Mutating a nanobody against a DM13 domain-containing protein

The target is a DM13 domain-containing protein from Rhabditida.

Target sequence: MGIQKYLTAIPLNSTLAPQPFCCITNPGSPWRGVIGKHYEAATEPIEVLDAKTILLPGFRFKGTQPPDGWIYTGKGAINQNTGKKAMVLGRDEPGHHCALHEDYDGSKDLVARLADDQTIYDIDFISIFCYQYDVNFGHISFQLDPENNPVPAFIPPVSSRPLPKIQPGPHC

Starting nanobody, numbered sequentially along the chain: QVQLVESGGGLVQAEGSLRLSCLVSGDILSTNNFGWYRQAPGKQREFVARINPQGITFYADSVRGRFTISKDNSKKTLYLQMGSLQPEDTAVYYCRLVGLDGYWGQGTQVTVSS

The predicted pose of the binder on its target:
């Protein structure tokens, strides 16, 4: 059951659809998600809403200080060659996808959409990442698979309801 | 738009208890993440507790074992049961809808006297 969080065109039927996966947590601190080393990068426990959508609650990052920062998802080692930049819903669009150049103090939650060629089962890390200099500011690792951890299929937004807007930083 | 109305705050002696309530407009309590946050004077707003649609709960270390978040979907109400209260728990407590269209309530004052 569920239904109003993104108000899709198709009501969810709990007997036919898997549930969101809750939660990806830090192994040493199960009430936290990312506990980063740089620029105050942090989240609360991360929830997988569907195969391409993740909730990053209480998002913290001093985005005005480093050269760039991205929500970065991939598999294996964390470097420029192993991931893709996820889009932040209500902020990014396919033709306008910008680094996180604004500060986040934990008072907002981000909802990230994985790249077209990724699902939650194709990745094993979520990182706040400086792509320009190949630096991981903080990450969380996990492993989900479709047989043991089924999640809802991707649910498109309802076209008649606008998404909330988060303004990108000035030079995007 | 979403309305979140907190109540139940007040003055209480140390070691006392209070239960906060948050009345949630619309039929959104069962399908969204909701939480309690607090802000003491001169401090940053901090996480207290969160409950997801499946009923899974998370607590800050400072309140674990003393506070309990819960919800009643039929009454459209989110709760925070606070026990073993200390002066350090004094703050404005906020109900929050967590997520893309997130929203903060107006807050309710909790004051714990020694």
């Amino acid at each position: 059951m569920g239904i109003q969080k993104y108000l899709t065109a198709i009501p969810l039927n709990s007997t036919l659809a898997p549930q969101p996966f809750c939660c990806i947590t830090n192994p040493g601190s199960p009430w936290r998600g990312v506990i980063g080393k740089h620029y105050e990068a942090a989240t609360e426990p991360i929830e997988v809403l569907d195969a391409k959508t993740i909730l990053l609650p209480g998002f913290r990052f001093k985005g005005t200080q480093p050269p760039d920062g991205w929500i970065y998802t991939g598999k294996g080692a964390i470097n420029q060659n192993t991931g893709k930049k996820a889009m932040v819903l209500g902020r990014d669009e396919p033709g306008h996808h910008c680094a996180l150049h604004e500060d986040y103090d934990g008072s907002k939650d981000l909802v990230a959409r994985l790249a077209d060629d990724q699902t939650i089962y194709d990745i094993d890390f979520i990182s706040i990442f400086c792509y320009q200099y190949d630096v991981n500011f903080g990450h969380i690792s996990f492993q989900l698979d479709p047989e043991n951890n089924p999640v809802p299929a991707f649910i498109p937004p309802v076209s008649s309801r606008p998404l909330p807007k988060i303004q990108p930083g000035p030079h995007c | 738009q979403v309305q979140l109305v907190e109540s139940g705050g007040g003055l209480v002696q140390a070691e006392g208890s209070l239960r906060l309530s948050c009345l949630v407009s619309g039929d959104i309590l069962s399908t969204n993440n909701f939480g309690w946050y607090r802000q003491a004077p001169g401090k940053q707003r901090e996480f207290v507790a969160r409950i997801n649609p499946q009923g899974i709960t998370f607590y800050a270390d400072s309140v674990r074992g003393r506070f309990t978040i819960s919800k009643d979907n039929s009454k459209k109400t989110l709760y925070l049961q606070m026990g073993s209260l200390q002066p350090e728990d004094t703050a404005v407590y906020y109900c929050r809808l967590v997520g893309l269209d997130g929203y903060w309530g107006q807050g309710t004052q909790v004051t714990v006297s020694s």

All structures and binding changes here come from a model's predictions for each variant, not from measurements.

Problem, trial 1. With the starting nanobody as the reference, what does Asn33Ser + Tyr59Trp, in CDR1 and CDR2, do?

Solution. The pair is predicted to improve binding greatly and becomes the reference. Ser33 keeps the hydrogen bond that asparagine made to target Glu47, and Trp59, like the tyrosine, only grazes target Trp31. Elsewhere, binder Gln54, Arg64 and Asp101 lose contacts with target Pro20, Trp31 and Pro164, respectively. The contacts do not explain the gain, and neither mutation can be credited alone.

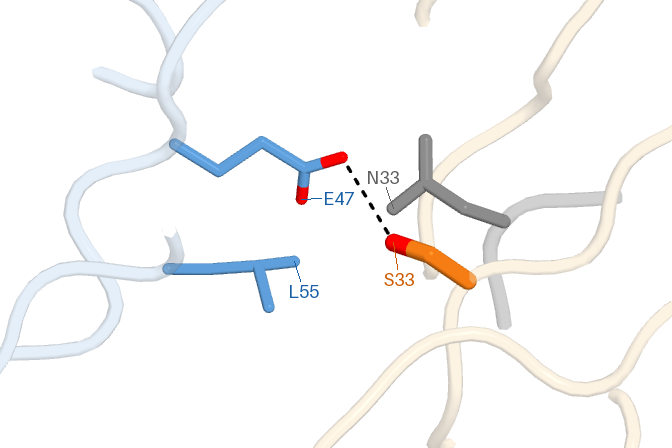
Asn33Ser beside target Glu47 and Leu55, with the old side chain gray, the new one orange and target residues blue. Only one of the repeated predictions is pictured each time, with dashes for its possible hydrogen bonds; the text counts only contacts that most of the models share.

Problem, trial 2. How does Ser33Arg + Arg96Lys, in CDR1 and CDR3, compare with the new reference?

Solution. It comes out ahead in the prediction, and both mutations are carried forward. Arg33 lies against Glu47, on a target strand, and replaces the serine's hydrogen bond with a salt bridge, while binder Arg50 gives up its own bridge to that glutamate. Lys96 preserves the arginine's salt bridge to target Asp109 and hydrogen bond to the Ser107 backbone. Nearby, binder Leu100 gains contact with target Pro164, and Val98 leaves Asp109. The new charge pairing at 33 is a plausible cause, though it is not tested alone.

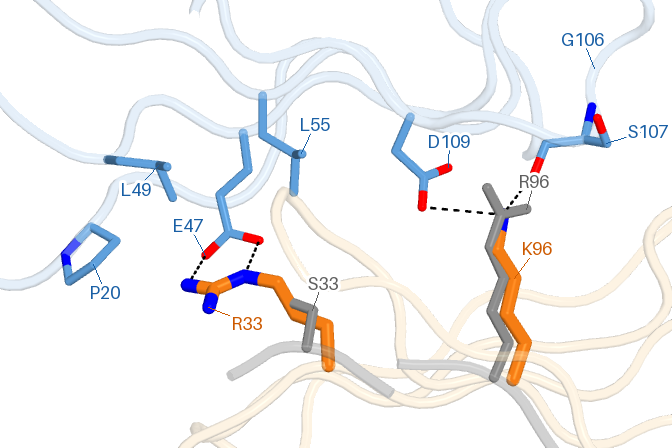
Ser33Arg + Arg96Lys with target Glu47, Leu49, Leu55, Ser107 and Asp109.

Problem, trial 3. What follows from Phe58Leu in CDR2?

Solution. This mutation is computed to be favorable and joins the reference. Phenylalanine rested on target loop residues Cys22, Cys23 and Pro45, and leucine keeps only Cys23 and Pro45. However, binder Asn52 now hydrogen-bonds to target Glu47, and Gln54 meets target Gln19 and hydrogen-bonds to it, although binder Asp101 loses its salt bridge to Arg161. The smaller hydrophobic side chain may let the rest of CDR2 settle against the target.

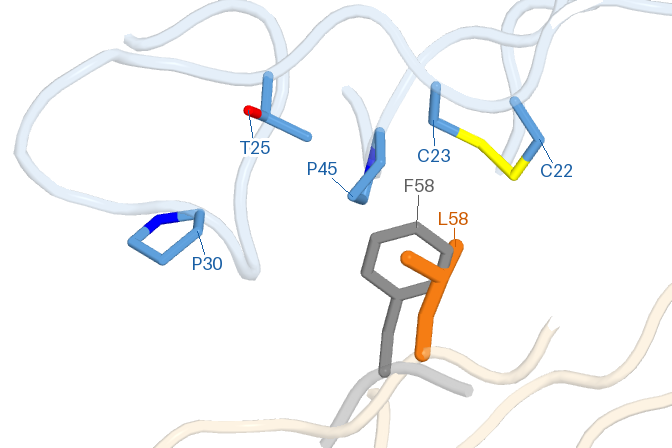
Phe58Leu near target Cys22, Cys23 and Pro45.

Problem, trial 4. Where does Leu58Pro + Asp101Met, in CDR2 and CDR3, leave the design?

Solution. It comes out far behind in the prediction, so the reference stays. The nanobody adopts a different pose, with Pro58 against target Trp31 and Glu44 instead of Cys23 and Pro45. Met101 finds no lasting partner, whereas the aspartate touched target Pro164. Proline restricts the backbone and lacks an amide hydrogen, which could disturb CDR2, but either mutation may be responsible.

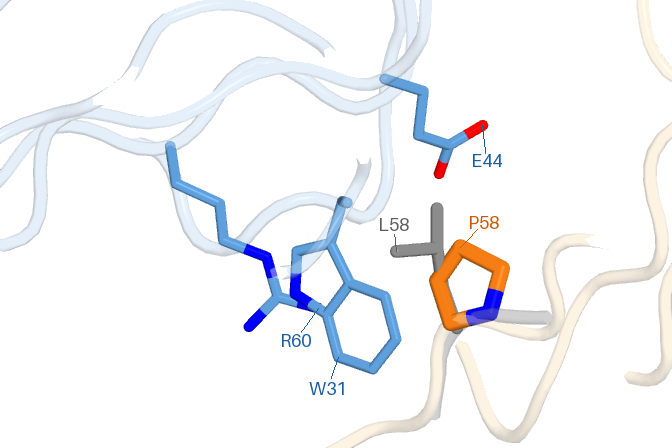
Leu58Pro near target Trp31, Glu44 and Arg60, with the reference laid onto the variant's pose.

Problem, trial 5. What is the effect of Arg50Leu + Ile56Met, both in CDR2?

Solution. The pair is predicted to impair binding severely and is dropped. The model cannot place this variant reliably, so only the old contacts are informative. Arg50 forms a salt bridge with target Glu44, hydrogen-bonds to the Pro45 backbone and leans on Pro57, while Ile56 touches target Cys22. Leucine can supply neither polar interaction, which probably matters, although the methionine may contribute.

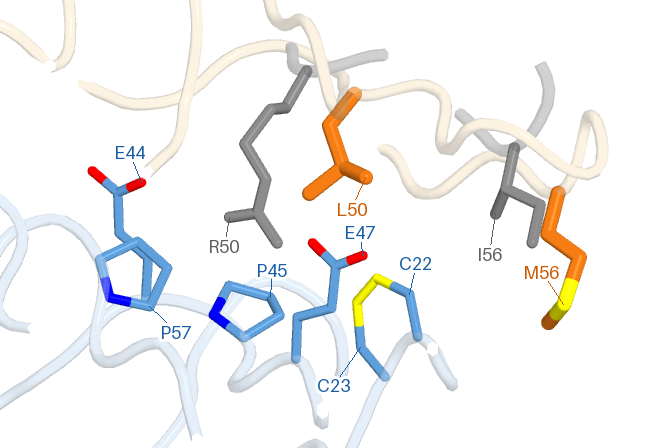
Arg50Leu + Ile56Met with target Cys22, Glu44, Pro45 and Pro57.

Problem, trial 6. How does Ile56Val + Leu58Tyr fare in the same loop?

Solution. The pair is computed to be unfavorable and is not kept. Val56 still touches target Cys22, and Tyr58 adds Cys22 and Thr25 to the leucine's partners, Cys23 and Pro45. Touching more of the target is no guarantee of a better prediction. The result fits the earlier preference for leucine over an aromatic ring, but the shorter valine could share the blame.

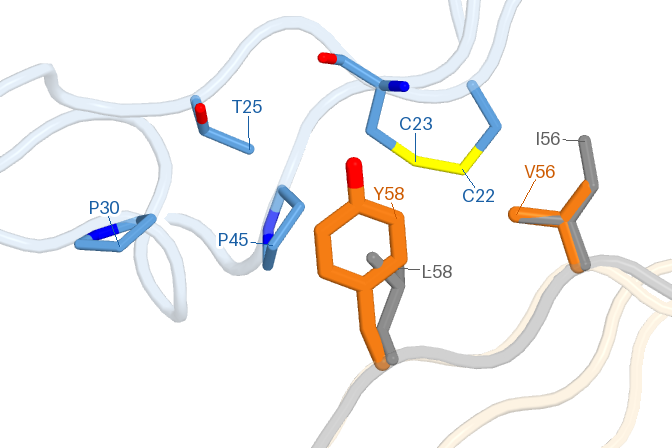
Ile56Val + Leu58Tyr near target Cys22, Cys23, Thr25 and Pro45.

Problem, trial 7. What happens with Arg50Glu + Leu97Arg, in CDR2 and CDR3?

Solution. The prediction puts it far behind, and the reference is unchanged. No trustworthy pose emerges. In the reference arrangement, Glu50 would face target Glu44, turning the arginine's attraction into likely repulsion. Leu97 only brushed target Asp109, so it has little direct contact to lose, though a charge there could have effects of its own.

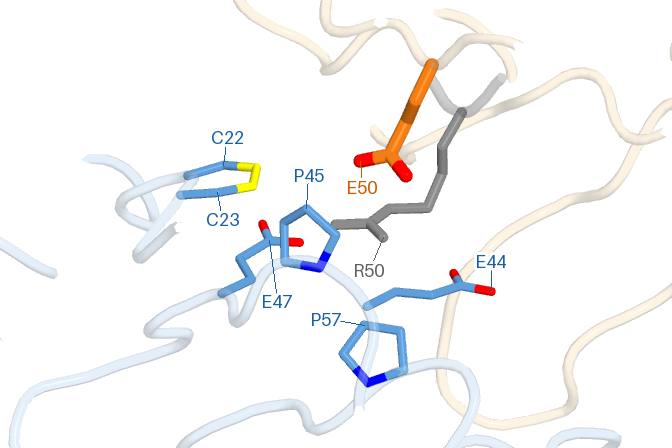
Arg50Glu near target Glu44, Pro45, Glu47 and Pro57.

Problem, trial 8. What about Arg50Asn + Asp101Glu, again in CDR2 and CDR3?

Solution. A large impairment of binding is predicted, and the pair is set aside. Asn50 scarcely reaches target Glu44, and the arginine's links to Pro45 and Pro57 are gone. Binder Arg33 also stops lying against target Glu47. Glu101 touches target Pro164 just as aspartate did, which points toward position 50. Polarity alone seems a poor substitute for arginine's length and charge.

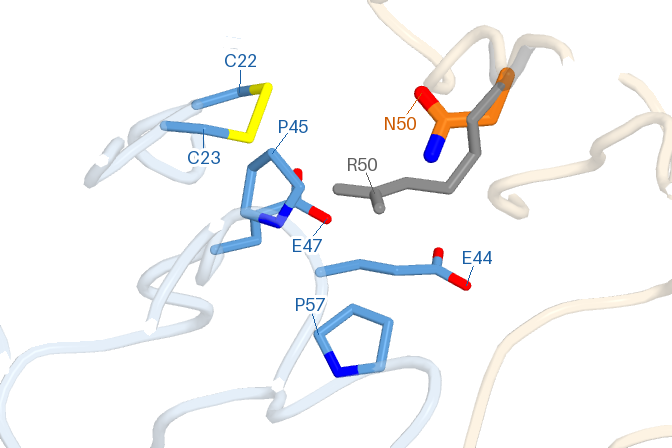
Arg50Asn with target Glu44, Pro45, Glu47 and Pro57.

Problem, trial 9. How does the design respond to Asn52His + Leu100Tyr, in CDR2 and CDR3?

Solution. The variant comes out behind in the prediction and is not adopted. His52 retains the hydrogen bond to target Glu47 and presses against that residue and Cys22. Leu100 sat among the nonpolar target residues Leu89, Val111, Leu163 and Pro164. Tyrosine keeps Leu89 and Val111, touches Gly90 and hydrogen-bonds to the backbone of Leu89 and Gly90, but leaves Leu163 and Pro164. Binder Leu58 also loses target Cys23, and Asp101 loses Pro164. Either larger side chain may be nudging its neighbors out of place.

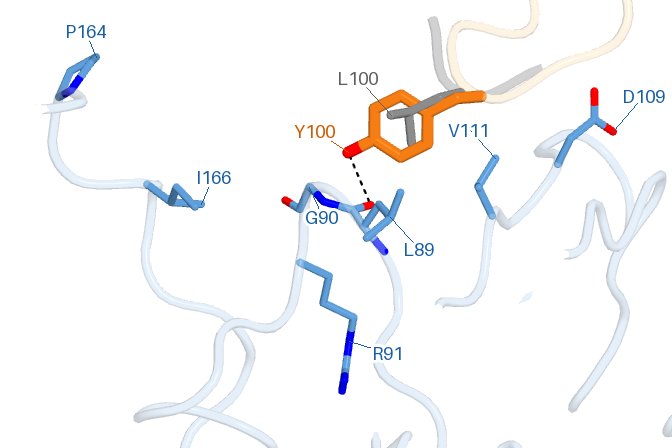
Leu100Tyr near target Leu89, Gly90, Val111 and Pro164.

Problem, trial 10. What comes of Leu97Phe in CDR3?

Solution. Predicted binding is essentially unchanged, and the reference keeps its leucine. Both side chains make only glancing contact with target Asp109, and binder Leu100 slips off target Leu163 at no evident cost. Position 97 seems too peripheral for a larger hydrophobic group to matter.

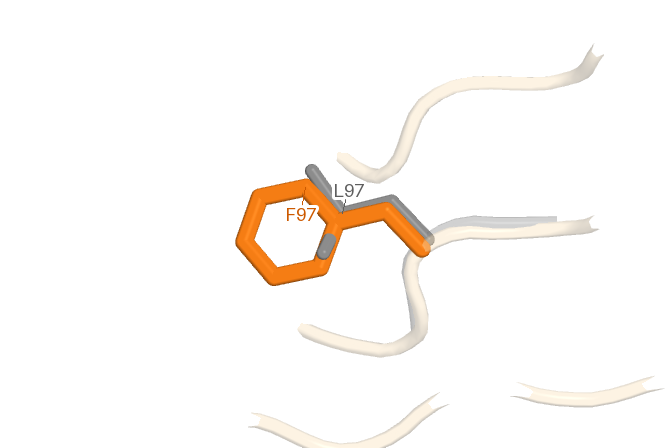
Leu97Phe, with no target residue close enough to be drawn.

Problem, trial 11. What does Arg33Tyr + Arg50Tyr, in CDR1 and CDR2, do?

Solution. It is computed to be strongly unfavorable and is discarded. The model gives no dependable arrangement for the complex. The two arginines paired with target Glu47 and Glu44, respectively. Tyrosine can donate a hydrogen bond but carries no positive charge, so losing these salt bridges is a likely explanation.

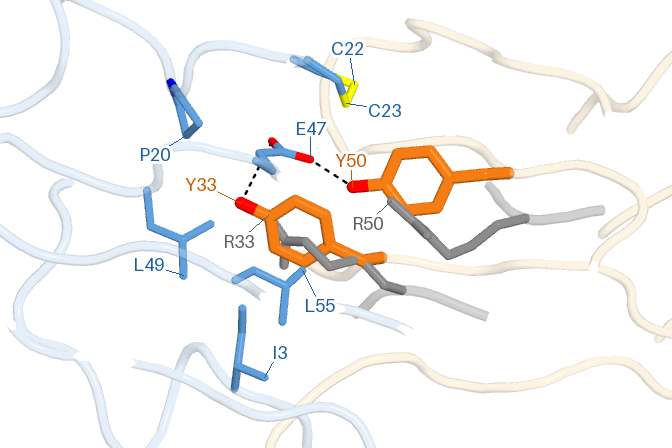
Arg33Tyr + Arg50Tyr with target Cys22, Cys23, Glu47, Leu49 and Leu55.

Problem, trial 12. How does Leu100Pro in CDR3 compare with the reference?

Solution. The two come out about level in the prediction, and leucine stays. Proline retains target Val111 but gives up Leu89, Leu163 and Pro164. The leucine's broad contact therefore appears to contribute less than the structure suggests, and a compact nonpolar residue serves about as well.

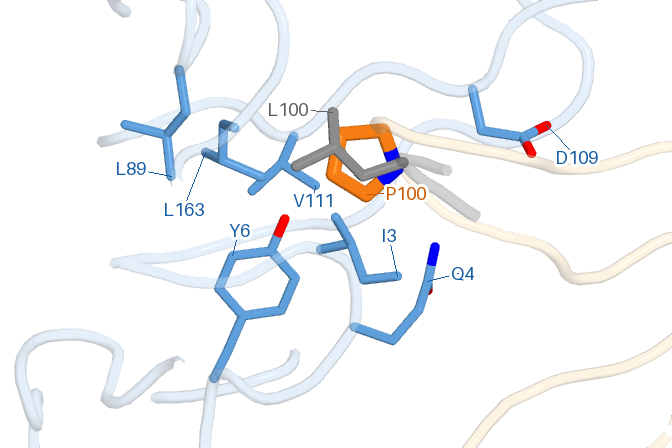
Leu100Pro near target Leu89, Val111 and Leu163.

Problem, trial 13. What results from Asn52Leu + Leu100His, in CDR2 and CDR3?

Solution. The pair is predicted to impair binding, so the reference stands. Leu52 rests on target Cys22 and Glu47 but cannot make the asparagine's hydrogen bond, and binder Gln54 loses its hold on target Gln19. His100 hydrogen-bonds to the backbone of target Leu89 and Pro164 and touches Leu163, Pro164 and Ile166, while leaving Val111. Since proline is tolerated at 100, the trouble may lie at 52, though a polar ring in the nonpolar patch could also cost something.

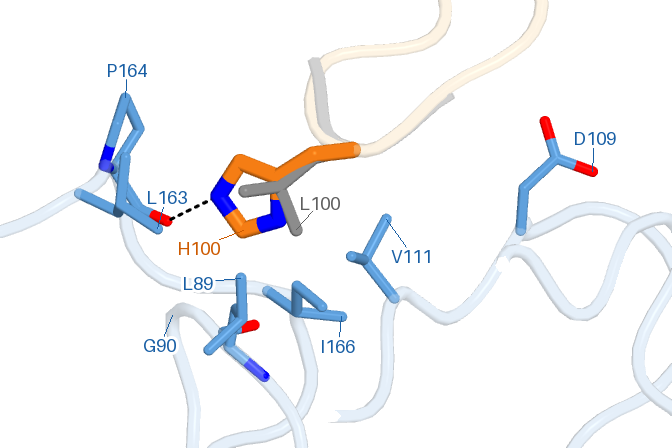
Leu100His with target Leu89, Val111, Leu163, Pro164 and Ile166.

Problem, trial 14. How does Gln54Lys + Leu58Tyr, both in CDR2, turn out?

Solution. It falls far behind in the prediction and is not carried forward. Lys54 still touches target Gln19, but without the glutamine's hydrogen bond. Tyr58 adds target Cys22 to Cys23 and Pro45, while binder Ile56 loses Cys22, as though the ring had displaced it. Tyrosine at 58 again accompanies a setback, although its share cannot be separated from the lysine's.

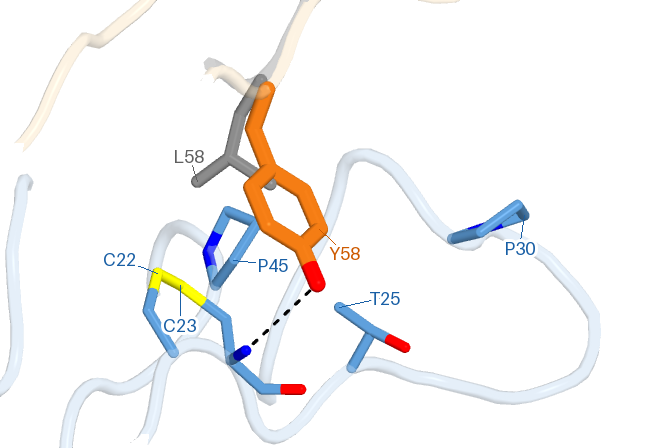
Leu58Tyr near target Cys22, Cys23, Thr25 and Pro45.

Problem, trial 15. What is the outcome of Arg33His + Arg50Leu, in CDR1 and CDR2?

Solution. The combination is computed to be highly unfavorable, and the reference remains. The model settles on no credible pose. Histidine is shorter than arginine and mostly neutral, making it a weak stand-in opposite target Glu47, and leucine cannot pair with target Glu44. Removing positive charge from this acidic region is again the probable cause.

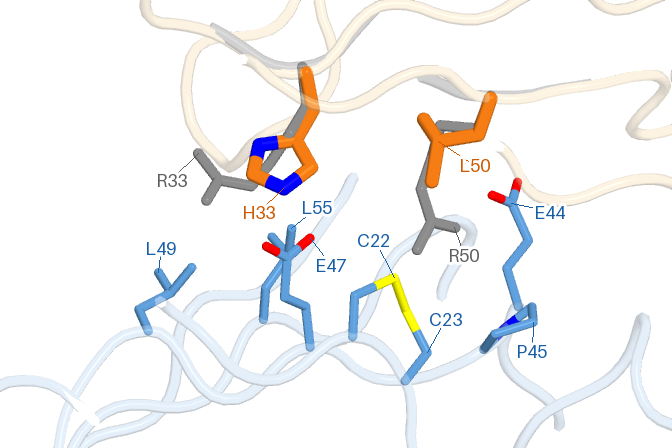
Arg33His + Arg50Leu near target Glu44, Pro45 and Glu47, with the variant laid onto the reference's pose.

Problem, trial 16. What does Leu58Met in CDR2 do?

Solution. It is predicted to impair binding greatly, and leucine is retained. The pose shifts, and binder Met58 touches target Gly58 instead of Cys23 and Pro45. Methionine is similar to leucine in size and hydrophobicity but is unbranched and more flexible, so this site appears sensitive to shape.

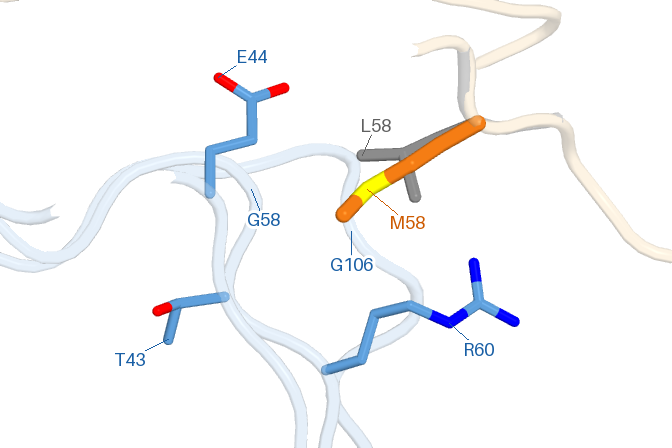
Leu58Met near target Glu44, Gly58 and Arg60, with the reference laid onto the variant's pose.

The best design overall is the reference from trial 3, which carries Asn33Arg + Phe58Leu + Tyr59Trp + Arg96Lys. It comes out far ahead of the starting nanobody in the prediction, and the model is confident in its interface.

Final sequence: QVQLVESGGGLVQAEGSLRLSCLVSGDILSTNRFGWYRQAPGKQREFVARINPQGITLWADSVRGRFTISKDNSKKTLYLQMGSLQPEDTAVYYCKLVGLDGYWGQGTQVTVSS

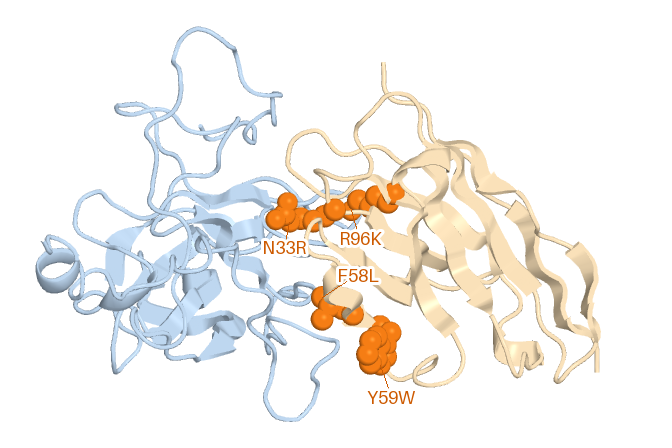
The final complex, with the target pale blue, the binder pale orange and the side chains that differ from the start as orange spheres.

The predictions favor a binder that meets this target's acidic residues with positive charges: Arg50 at target Glu44, Arg33 at Glu47 and Lys96 at Asp109. The case is strongest for Arg50, since every variant lacking it falls far behind, though each carries a second mutation. Around the arginines, the favored design uses neutral amides, binder Asn52 and Gln54, to hydrogen-bond to target Glu47 and Gln19. It places branched hydrophobic residues on the neighboring target loops, with Ile56 on Cys22 and Leu58 on Cys23 and Pro45.

Binder Trp59 arrives with a large predicted gain but has no clear role. Position 97 accepts leucine or phenylalanine, and position 100 accepts leucine or proline against target Val111. The predictions argue against removing or reversing the charge at 50, against methionine or phenylalanine at 58 and, less directly, against tyrosine or proline there. Variants that pair a bulkier residue at 52 with a polar ring at 100 also fall behind, despite their new contacts.